Nanobody design against a DUF1508 domain protein from Apibacter

A tryptophan in a loop was the most distinctive residue of this site, on a DUF1508 domain-containing protein from an unclassified Apibacter. The rest of the site lay mostly on strands, mixing hydrophobic and charged side chains. All structures and changes in binding described here were computed, and none was measured in an experiment.

Target sequence, possibly one domain of the protein: MKHSANKKKFYFEIHTDEAELTDLNYRFYFDLIDEKGKILLKSWQFTNKTNCRNGIKTVIRNSKNEDRFEVEKIYDQKWMVRMKTVNSKTIAIIPKEFDTEEEAKNFIEDLKSLTLETPVVDNTKIKN

Starting nanobody: QVQLVESGGGLVQPGGSLRLSCAASGSDFSTSLHGWYRQAPGKQRELVAHINFVGITHYADSVKGRFTISRDNAKNTVYLQMNSLKPEDTAVYYCNEYTLKWAGGGRSGGGSDNSWGQGTQVTVSS

Backbone model:
């Protein structure tokens, strides 16, 4: 069997939300970004960077299992994809709204290319 | 409990403008999805405009170029700017919020649910 090596170049980007918009100490999150700079996936929030980095590993592991995704019609002719825990809590959302269920499922297949070698950029670093 | 309160409806002449507002409370507004729907008498409710939490918008073909959806996270408010109004735009307009269930806890740890306002009447007539 032959798999075409499709070189989709994704990277994760860690951010901090130090804005005064939240009453909670959940300040870190990550985005998955494609080669064109579009956000493909946005994570839930974390209280520290270590948990945020572990969250990236969780997303990579869950990306291999279609049962960790929910494909849901959200309004007329639009579909949303979210990544979920076994208890159906959202751990990431795909910002793109899909025109068909099939398009959404094809996008999920593309996410299976994520590995622990996927680059991670930390945009929260303070100089030292 | 999410509560949505619409305002800004009314009677306007063809070609006029209105701005609808939807004030939300009890939700994680900035990480939710928002939309405006409308229902004319004897017709099914239809999507008018939608905005997701990263600002991506979608419009029904019948309103493209005339209506603009926006939101203000600091005020927990969604807006619909309606320009060049036509008699065919006459309907009750409803605000919608789709609240996500997030694993991280806090306010976003609630259920994934659709919430609806009670609606505001828009009438376009001479």
């Amino acid at each position: 069997m032959k798999h075409s090596a499709n070189k989709k170049k994704f990277y994760f980007e860690i951010h901090t939300d130090e804005a005064e918009l939240t009453d909670l100490n959940y300040r870190f999150y990550f985005d998955l970004i494609d080669e064109k700079g579009k956000i493909l996936l946005k994570s839930w929030q974390f209280t520290n960077k270590t948990n945020c980095r572990n969250g990236i590993k969780t997303v990579i592991r869950n990306s291999k299992n279609e049962d960790r995704f929910e494909v849901e019609k959200i309004y007329d002719q639009k579909w949303m994809v979210r990544m979920k825990t076994v208890n159906s809590k959202t751990i990431a959302i795909i910002p793109k709204e899909f025109d068909t269920e099939e398009e959404a499922k094809n996008f999920i297949e593309d996410l299976k290319s994520l590995t622990l070698e996927t680059p991670v950029v930390d945009n929260t670093k303070i100089k030292n | 409990q999410v509560q949505l309160v619409e305002s800004g409806g009314g009677l306007v002449q063809p070609g006029g403008s209105l701005r609808l507002s939807c004030a939300a409370s009890g939700s994680d507004f900035s990480t939710s999805l928002h939309g405006w729907y409308r229902q004319a008498p004897g017709k099914q409710r239809e999507l008018v405009a939608h905005i997701n939490f990263v600002g991506i918008t979608h419009y029904a073909d019948s309103v493209k170029g005339r209506f603009t959806i926006s939101r203000d996270n600091a005020k927990n408010t969604v807006y619909l700017q309606m320009n060049s109004l036509k008699p065919e735009d006459t309907a009750v307009y409803y605000c919608n919020e789709y609240t996500l269930k997030w694993a991280g806890g806090g306010r976003s740890g609630g259920g994934s649910d659709n919430s609806w306002g009670q609606g505001t009447q828009v009438t376009v007539s001479s």

Residues are numbered sequentially along each chain, not by an antibody scheme. At the start, the binder's CDR3 laid Trp102 against the target's Ser43, Trp44 and residues 90 to 93, while its backbone paired with target Thr90. CDR2 reached the target's Lys42, Tyr75, Ile93, Pro95 and Glu97. Every swap was made in the binder, on the best design so far, and was judged against that design.

Round 1 combined Val54Gln in CDR2 with Gly106His and Arg107Tyr in CDR3, and ranked far worse. Val54 had rested on the target's Lys42 and Pro95, while the other two had no steady contacts. Polar glutamine may have suited that surface poorly, but the variant could not be placed reliably, so the cause stayed open.

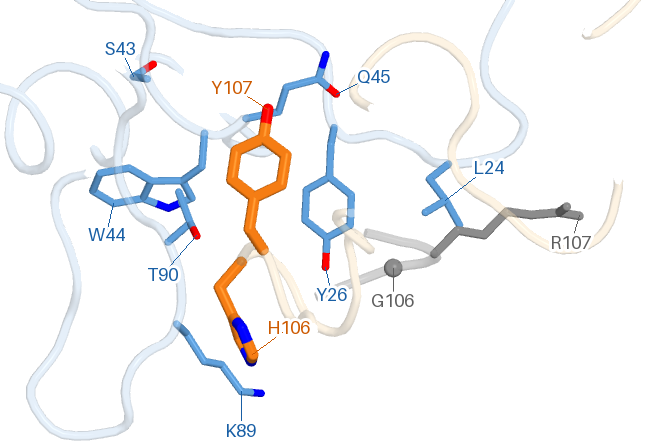
Gly106His and Arg107Tyr near target Tyr26, Trp44 and Lys89, with old side chains gray, new ones orange and target residues blue. Each close-up shows one of several predicted models, with close polar atoms joined by dashes; the text counts only contacts that most of the models share.

Round 2, Asn52Thr with Tyr98Arg, was disfavored by the calculation. In CDR2, Asn52 had hydrogen-bonded to the backbone of target Pro95. In CDR3, Tyr98 had bonded to target Glu72 and leaned on Met80. Arginine could in principle pair with that glutamate, but no dependable pose emerged.

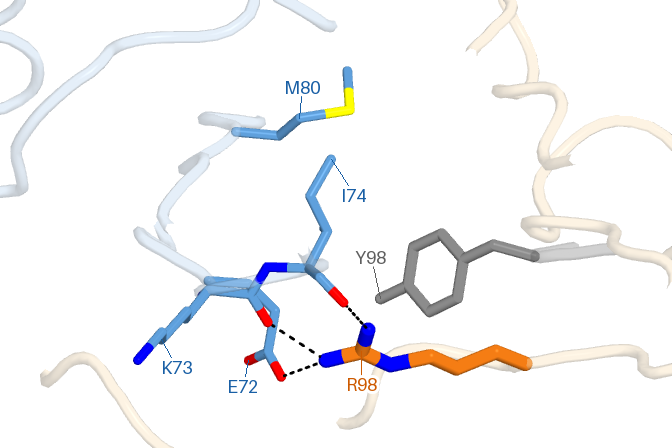
Tyr98Arg beside target Glu72, Ile74 and Met80.

With Asn52Asp, Phe53Pro and Gly106Arg in round 3, predicted binding was reduced. Proline removed a CDR2 ring that had covered the target's Lys42 and Ile93, and aspartate lacks the amide with which asparagine donates a hydrogen bond. Either loss could have mattered, though the binder's position was too uncertain to tell.

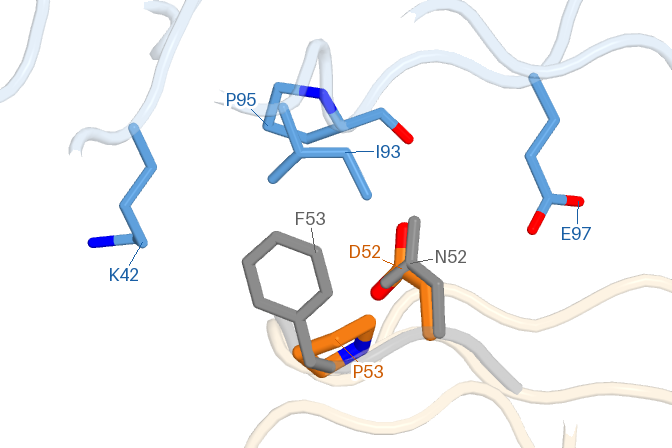
Asn52Asp and Phe53Pro near target Lys42, Ile93, Pro95 and Glu97.

Round 4 tried His50Val, Ala103Leu and Gly106Leu, which scored below the starting design and gave no clear pose. His50 in CDR2 had touched target Tyr75 and hydrogen-bonded to Glu97, a bond that valine's side chain cannot make. Ala103 had held target Thr90 through its backbone, which leucine could in principle still do.

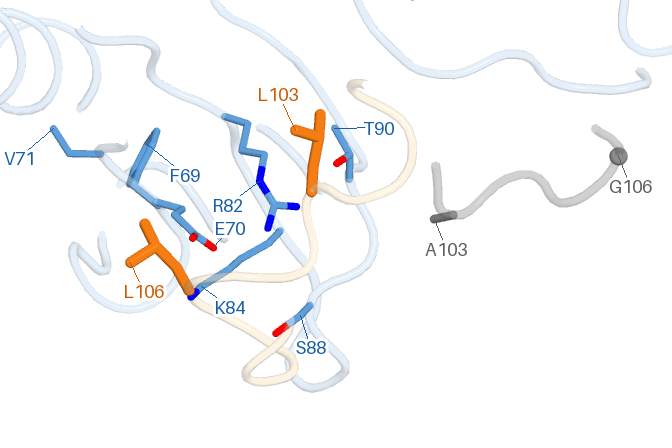
Ala103Leu and Gly106Leu with target Arg82, Lys84, Ser88 and Thr90.

Thr31Arg, in CDR1, was the only swap of round 5, and it ranked far better. Threonine had made no lasting contact, whereas arginine hydrogen-bonded to the backbone of target Ser43 and lay against Gln45. Its length and hydrogen-bond donors probably let CDR1 reach a stretch it had been missing. The binder's Leu100 lost target Ile93 and its His58 lost Tyr75, but the gain evidently outweighed this. Arg31 was carried forward.

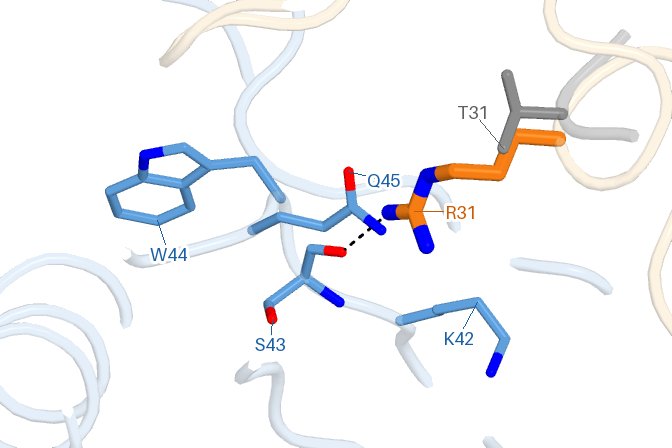
Thr31Arg beside target Ser43, Trp44 and Gln45.

Round 6 brought Leu33Asp, Ala103Gly and Gly104Asn, and was strongly disfavored, with no reliable placement. Leu33 in CDR1 had rested on target Met80, an unpromising neighbor for a negative charge. Ala103 by then touched target Trp44, and Gly104 bonded through its backbone to target Tyr26. Changing both may have disturbed the shape of CDR3.

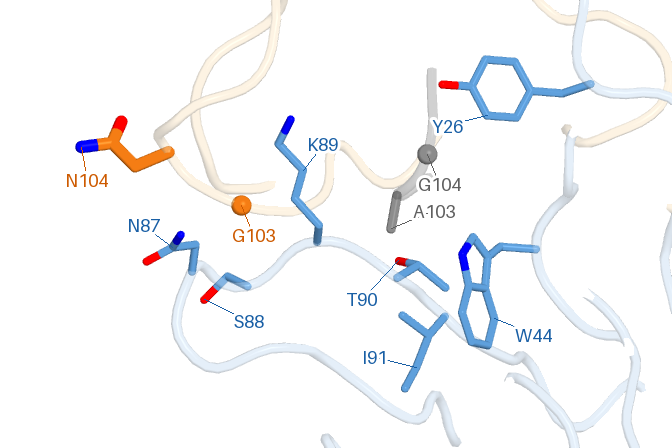
Ala103Gly and Gly104Asn near target Tyr26, Trp44 and Thr90.

In round 7, the CDR3 swaps Lys101Phe and Gly111Gln were predicted to destabilize the complex. Phenylalanine spread over the target's Ser43, Trp44, Thr90 and Ile93, but the backbone bonds from Lys101 to Thr90 disappeared. Gln111 lost glycine's faint touch on target Ser88. The pose shifted, and the binder's His50 let go of target Glu97. The added packing apparently did not repay the lost hydrogen bonds.

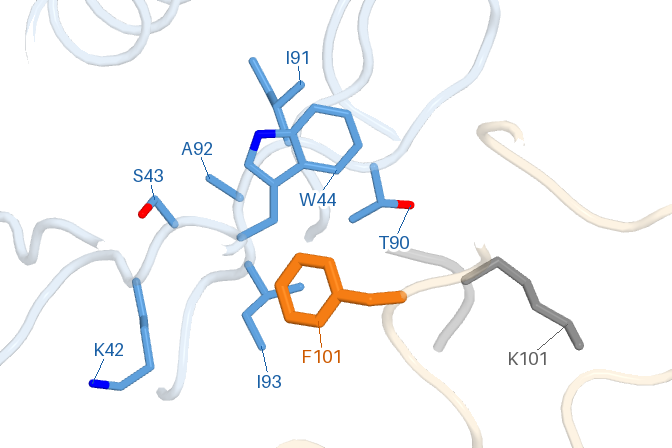
Lys101Phe among target Ser43, Trp44, Thr90 and Ile93.

Predicted binding improved in round 8, with Leu100Phe, Lys101Asn and Gly105Thr, all in CDR3. Leu100 had touched only target Met80, and the larger ring also reached Arg82, Thr90 and Ile93. Asn101 kept the backbone pairing with target Thr90 and added a hydrogen bond and packing with Lys89, plausibly easier for a neutral amide than for another lysine. Thr105, like glycine, only grazed target Tyr26. All three swaps were kept, though their contributions could not be separated.

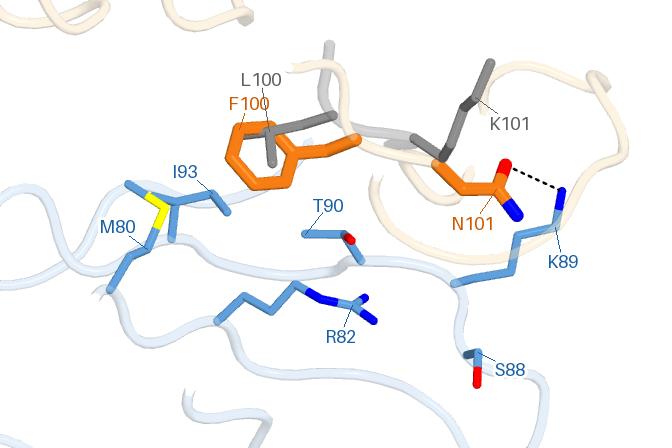
Leu100Phe and Lys101Asn with target Met80, Arg82, Lys89, Thr90 and Ile93.

Round 9, with Val54Phe, Thr105Asp and Asp113Thr, scored far below the best design so far. Phe54 added target Lys42 to valine's contact with Pro95, Asp105 brushed target Trp44, and CDR3 position 113 stayed out of steady contact. The binder's Asn101 lost its hydrogen bond to target Lys89, but these modest changes did not explain so large a fall.

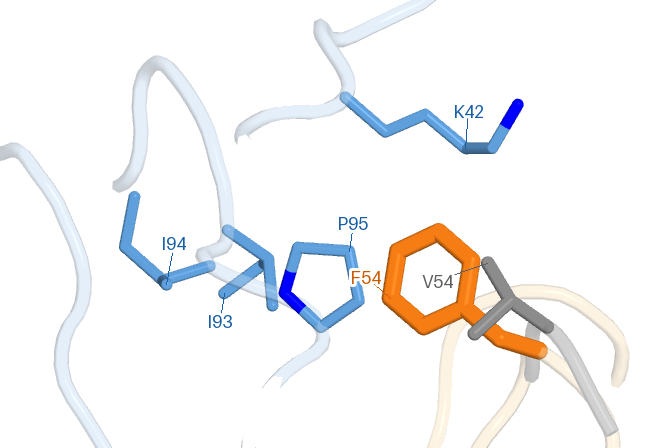
Val54Phe beside target Lys42, Ile93 and Pro95.

Ser30Arg, His50Glu and Arg107Ile ranked far worse in round 10, leaving no trustworthy pose. Ser30 in CDR1 had no regular partner, His50 had lain on target Tyr75, and the backbone of Arg107 had bonded to target Lys89 since round 8. Glutamate at 50 would sit near target Glu97, so charge repulsion was one possible cause.

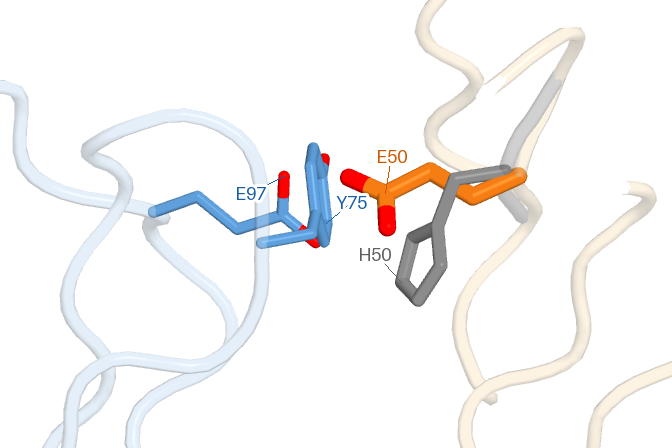
His50Glu near target Tyr75 and Glu97.

Round 11 tested Asn52Tyr alone, and the calculation disfavored it. Tyrosine gave up the bond to the backbone of target Pro95 in exchange for packing on Met80 and Glu97 and a hydrogen bond to Glu97. Despite these extra contacts, the ring may have been too bulky for this part of CDR2.

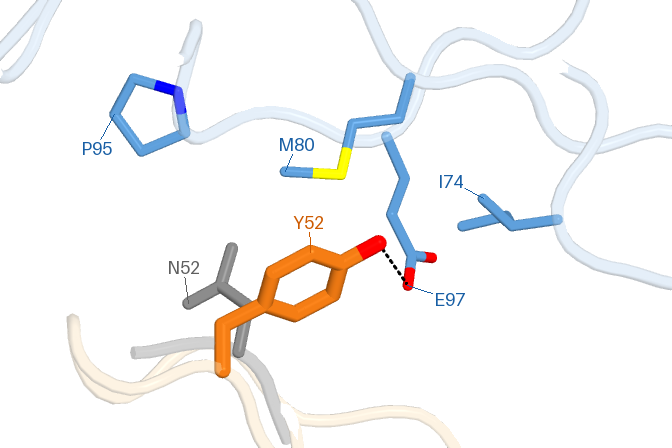
Asn52Tyr with target Met80, Pro95 and Glu97.

Round 12 paired Thr57Ile in CDR2 with Tyr98His, and was predicted to stabilize the complex. Neither residue at 57 made steady contact with the target. His98 preserved the hydrogen bond to target Glu72 but gave up tyrosine's packing on Ile74, which the binder's Leu33 took over. A smaller polar ring may have fitted better, although the contacts did not settle which swap helped. Both went forward.

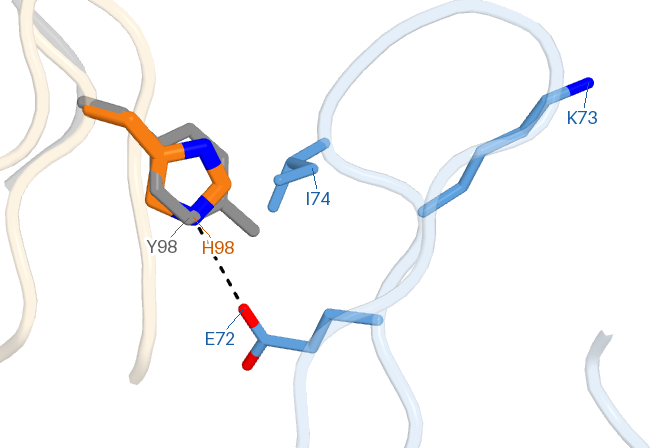
Tyr98His beside target Glu72, Lys73 and Ile74.

Val54Phe returned on its own in round 13 and ranked worse. The ring touched the target's Lys42, Ile93 and Pro95, where valine had touched only Pro95. Around it, however, the binder's Asn52 lost its bond to target Pro95, Phe53 left Lys42, and Arg31 left Gln45. In this setting the larger side chain seemed to displace its neighbors.

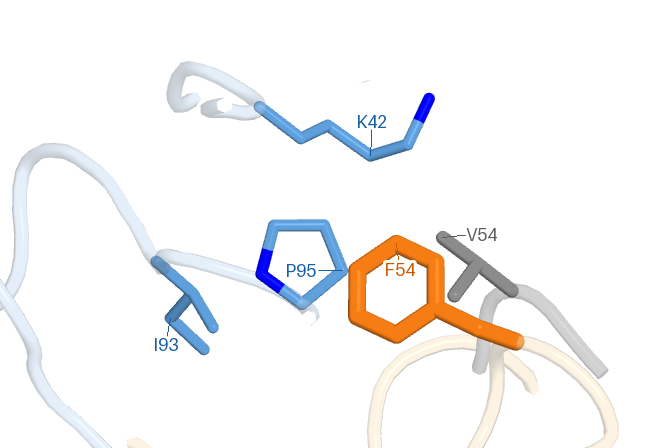
Val54Phe against target Lys42, Ile93 and Pro95.

In round 14, His58Asn, Phe100Pro and Asn101Lys sharply reduced predicted binding, and the pose became uncertain. His58 in CDR2 had touched target Tyr75, Phe100 had covered Thr90 and Ile93, and Asn101 had engaged Lys89. Proline could have both removed packing and distorted the backbone next to the pairing with target Thr90.

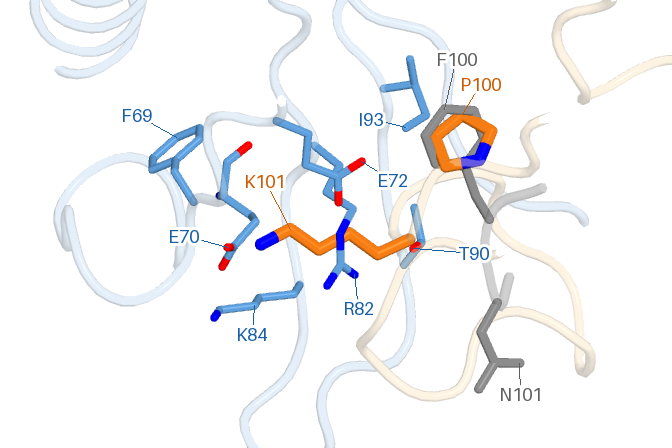
Phe100Pro and Asn101Lys with target Glu72, Arg82, Thr90 and Ile93.

Arg31Thr and Phe100Gln, in round 15, scored far below the best design so far, with no settled pose. The first undid the arginine that reached target Ser43 and Gln45, a likely cost given round 5. The second put a polar side chain where a ring had covered target Thr90 and Ile93.

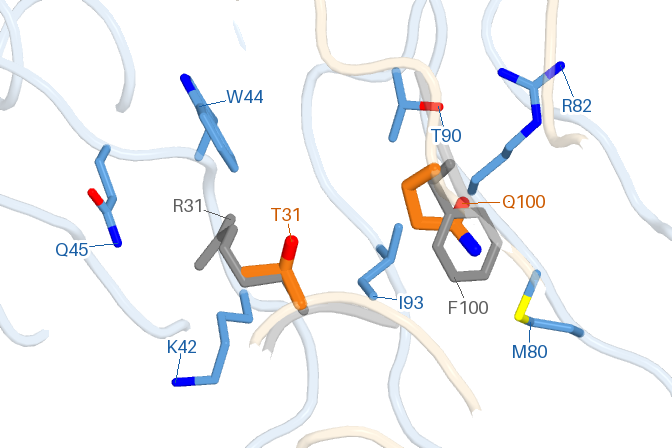
Arg31Thr and Phe100Gln near target Gln45, Thr90 and Ile93.

Round 16 combined Asn52Thr, Val54Phe and Ala103Lys, and the calculation favored it. Thr52 gave up asparagine's bonds to target Pro95 and Glu97 and only skimmed the latter. Phe54 now lay across the target's Met80, Ile93 and Pro95, while the binder's Ile56 gained contact with Glu97. Lys103 kept alanine's contacts with target Trp44 and Thr90 and added Ile91. Since Val54Phe alone had ranked worse, its companions probably changed its setting, perhaps with Thr52 making room for the ring. All three were kept.

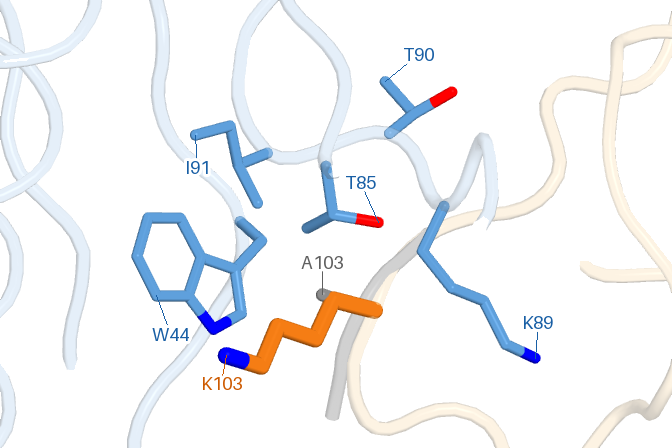
Ala103Lys beside target Trp44, Thr90 and Ile91.

That design was the best overall, ranking far better than the start with a confidently predicted interface. It carried Thr31Arg, Asn52Thr, Val54Phe, Thr57Ile, Tyr98His, Leu100Phe, Lys101Asn, Ala103Lys and Gly105Thr.

Final nanobody: QVQLVESGGGLVQPGGSLRLSCAASGSDFSRSLHGWYRQAPGKQRELVAHITFFGIIHYADSVKGRFTISRDNAKNTVYLQMNSLKPEDTAVYYCNEHTFNWKGTGRSGGGSDNSWGQGTQVTVSS

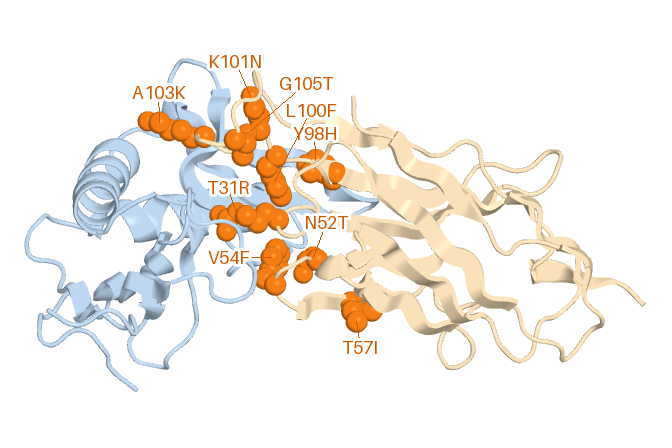
The final complex, with the target pale blue, the binder pale orange and side chains that differ from the start as orange spheres.

On this target, the predictions favored a CDR3 backbone paired with target Thr90 through binder positions 101 and 103, and aromatic rings at 53, 100 and 102 around target Ile93. They also favored a long hydrogen-bond donor at 31 reaching the backbone of target Ser43, the only gain traced to a single swap. The better designs had a neutral amide at 101 for target Lys89, a polar ring at 98 for Glu72, and Leu33 near Ile74 and Met80. Binder Leu47, His50 and His58 covered target Tyr75.

The predictions argued against tyrosine at binder position 52, and against phenylalanine at 54 except alongside Thr52 and Lys103. Acids at 33 or 50, prolines at 53 or 100, glutamine at 100 and phenylalanine at 101 appeared only in disfavored combinations, so they were weaker warnings. Extra packing was generally disfavored when it cost existing hydrogen bonds, above all those to target Thr90, though round 16 showed that the bonds from binder position 52 could be spared.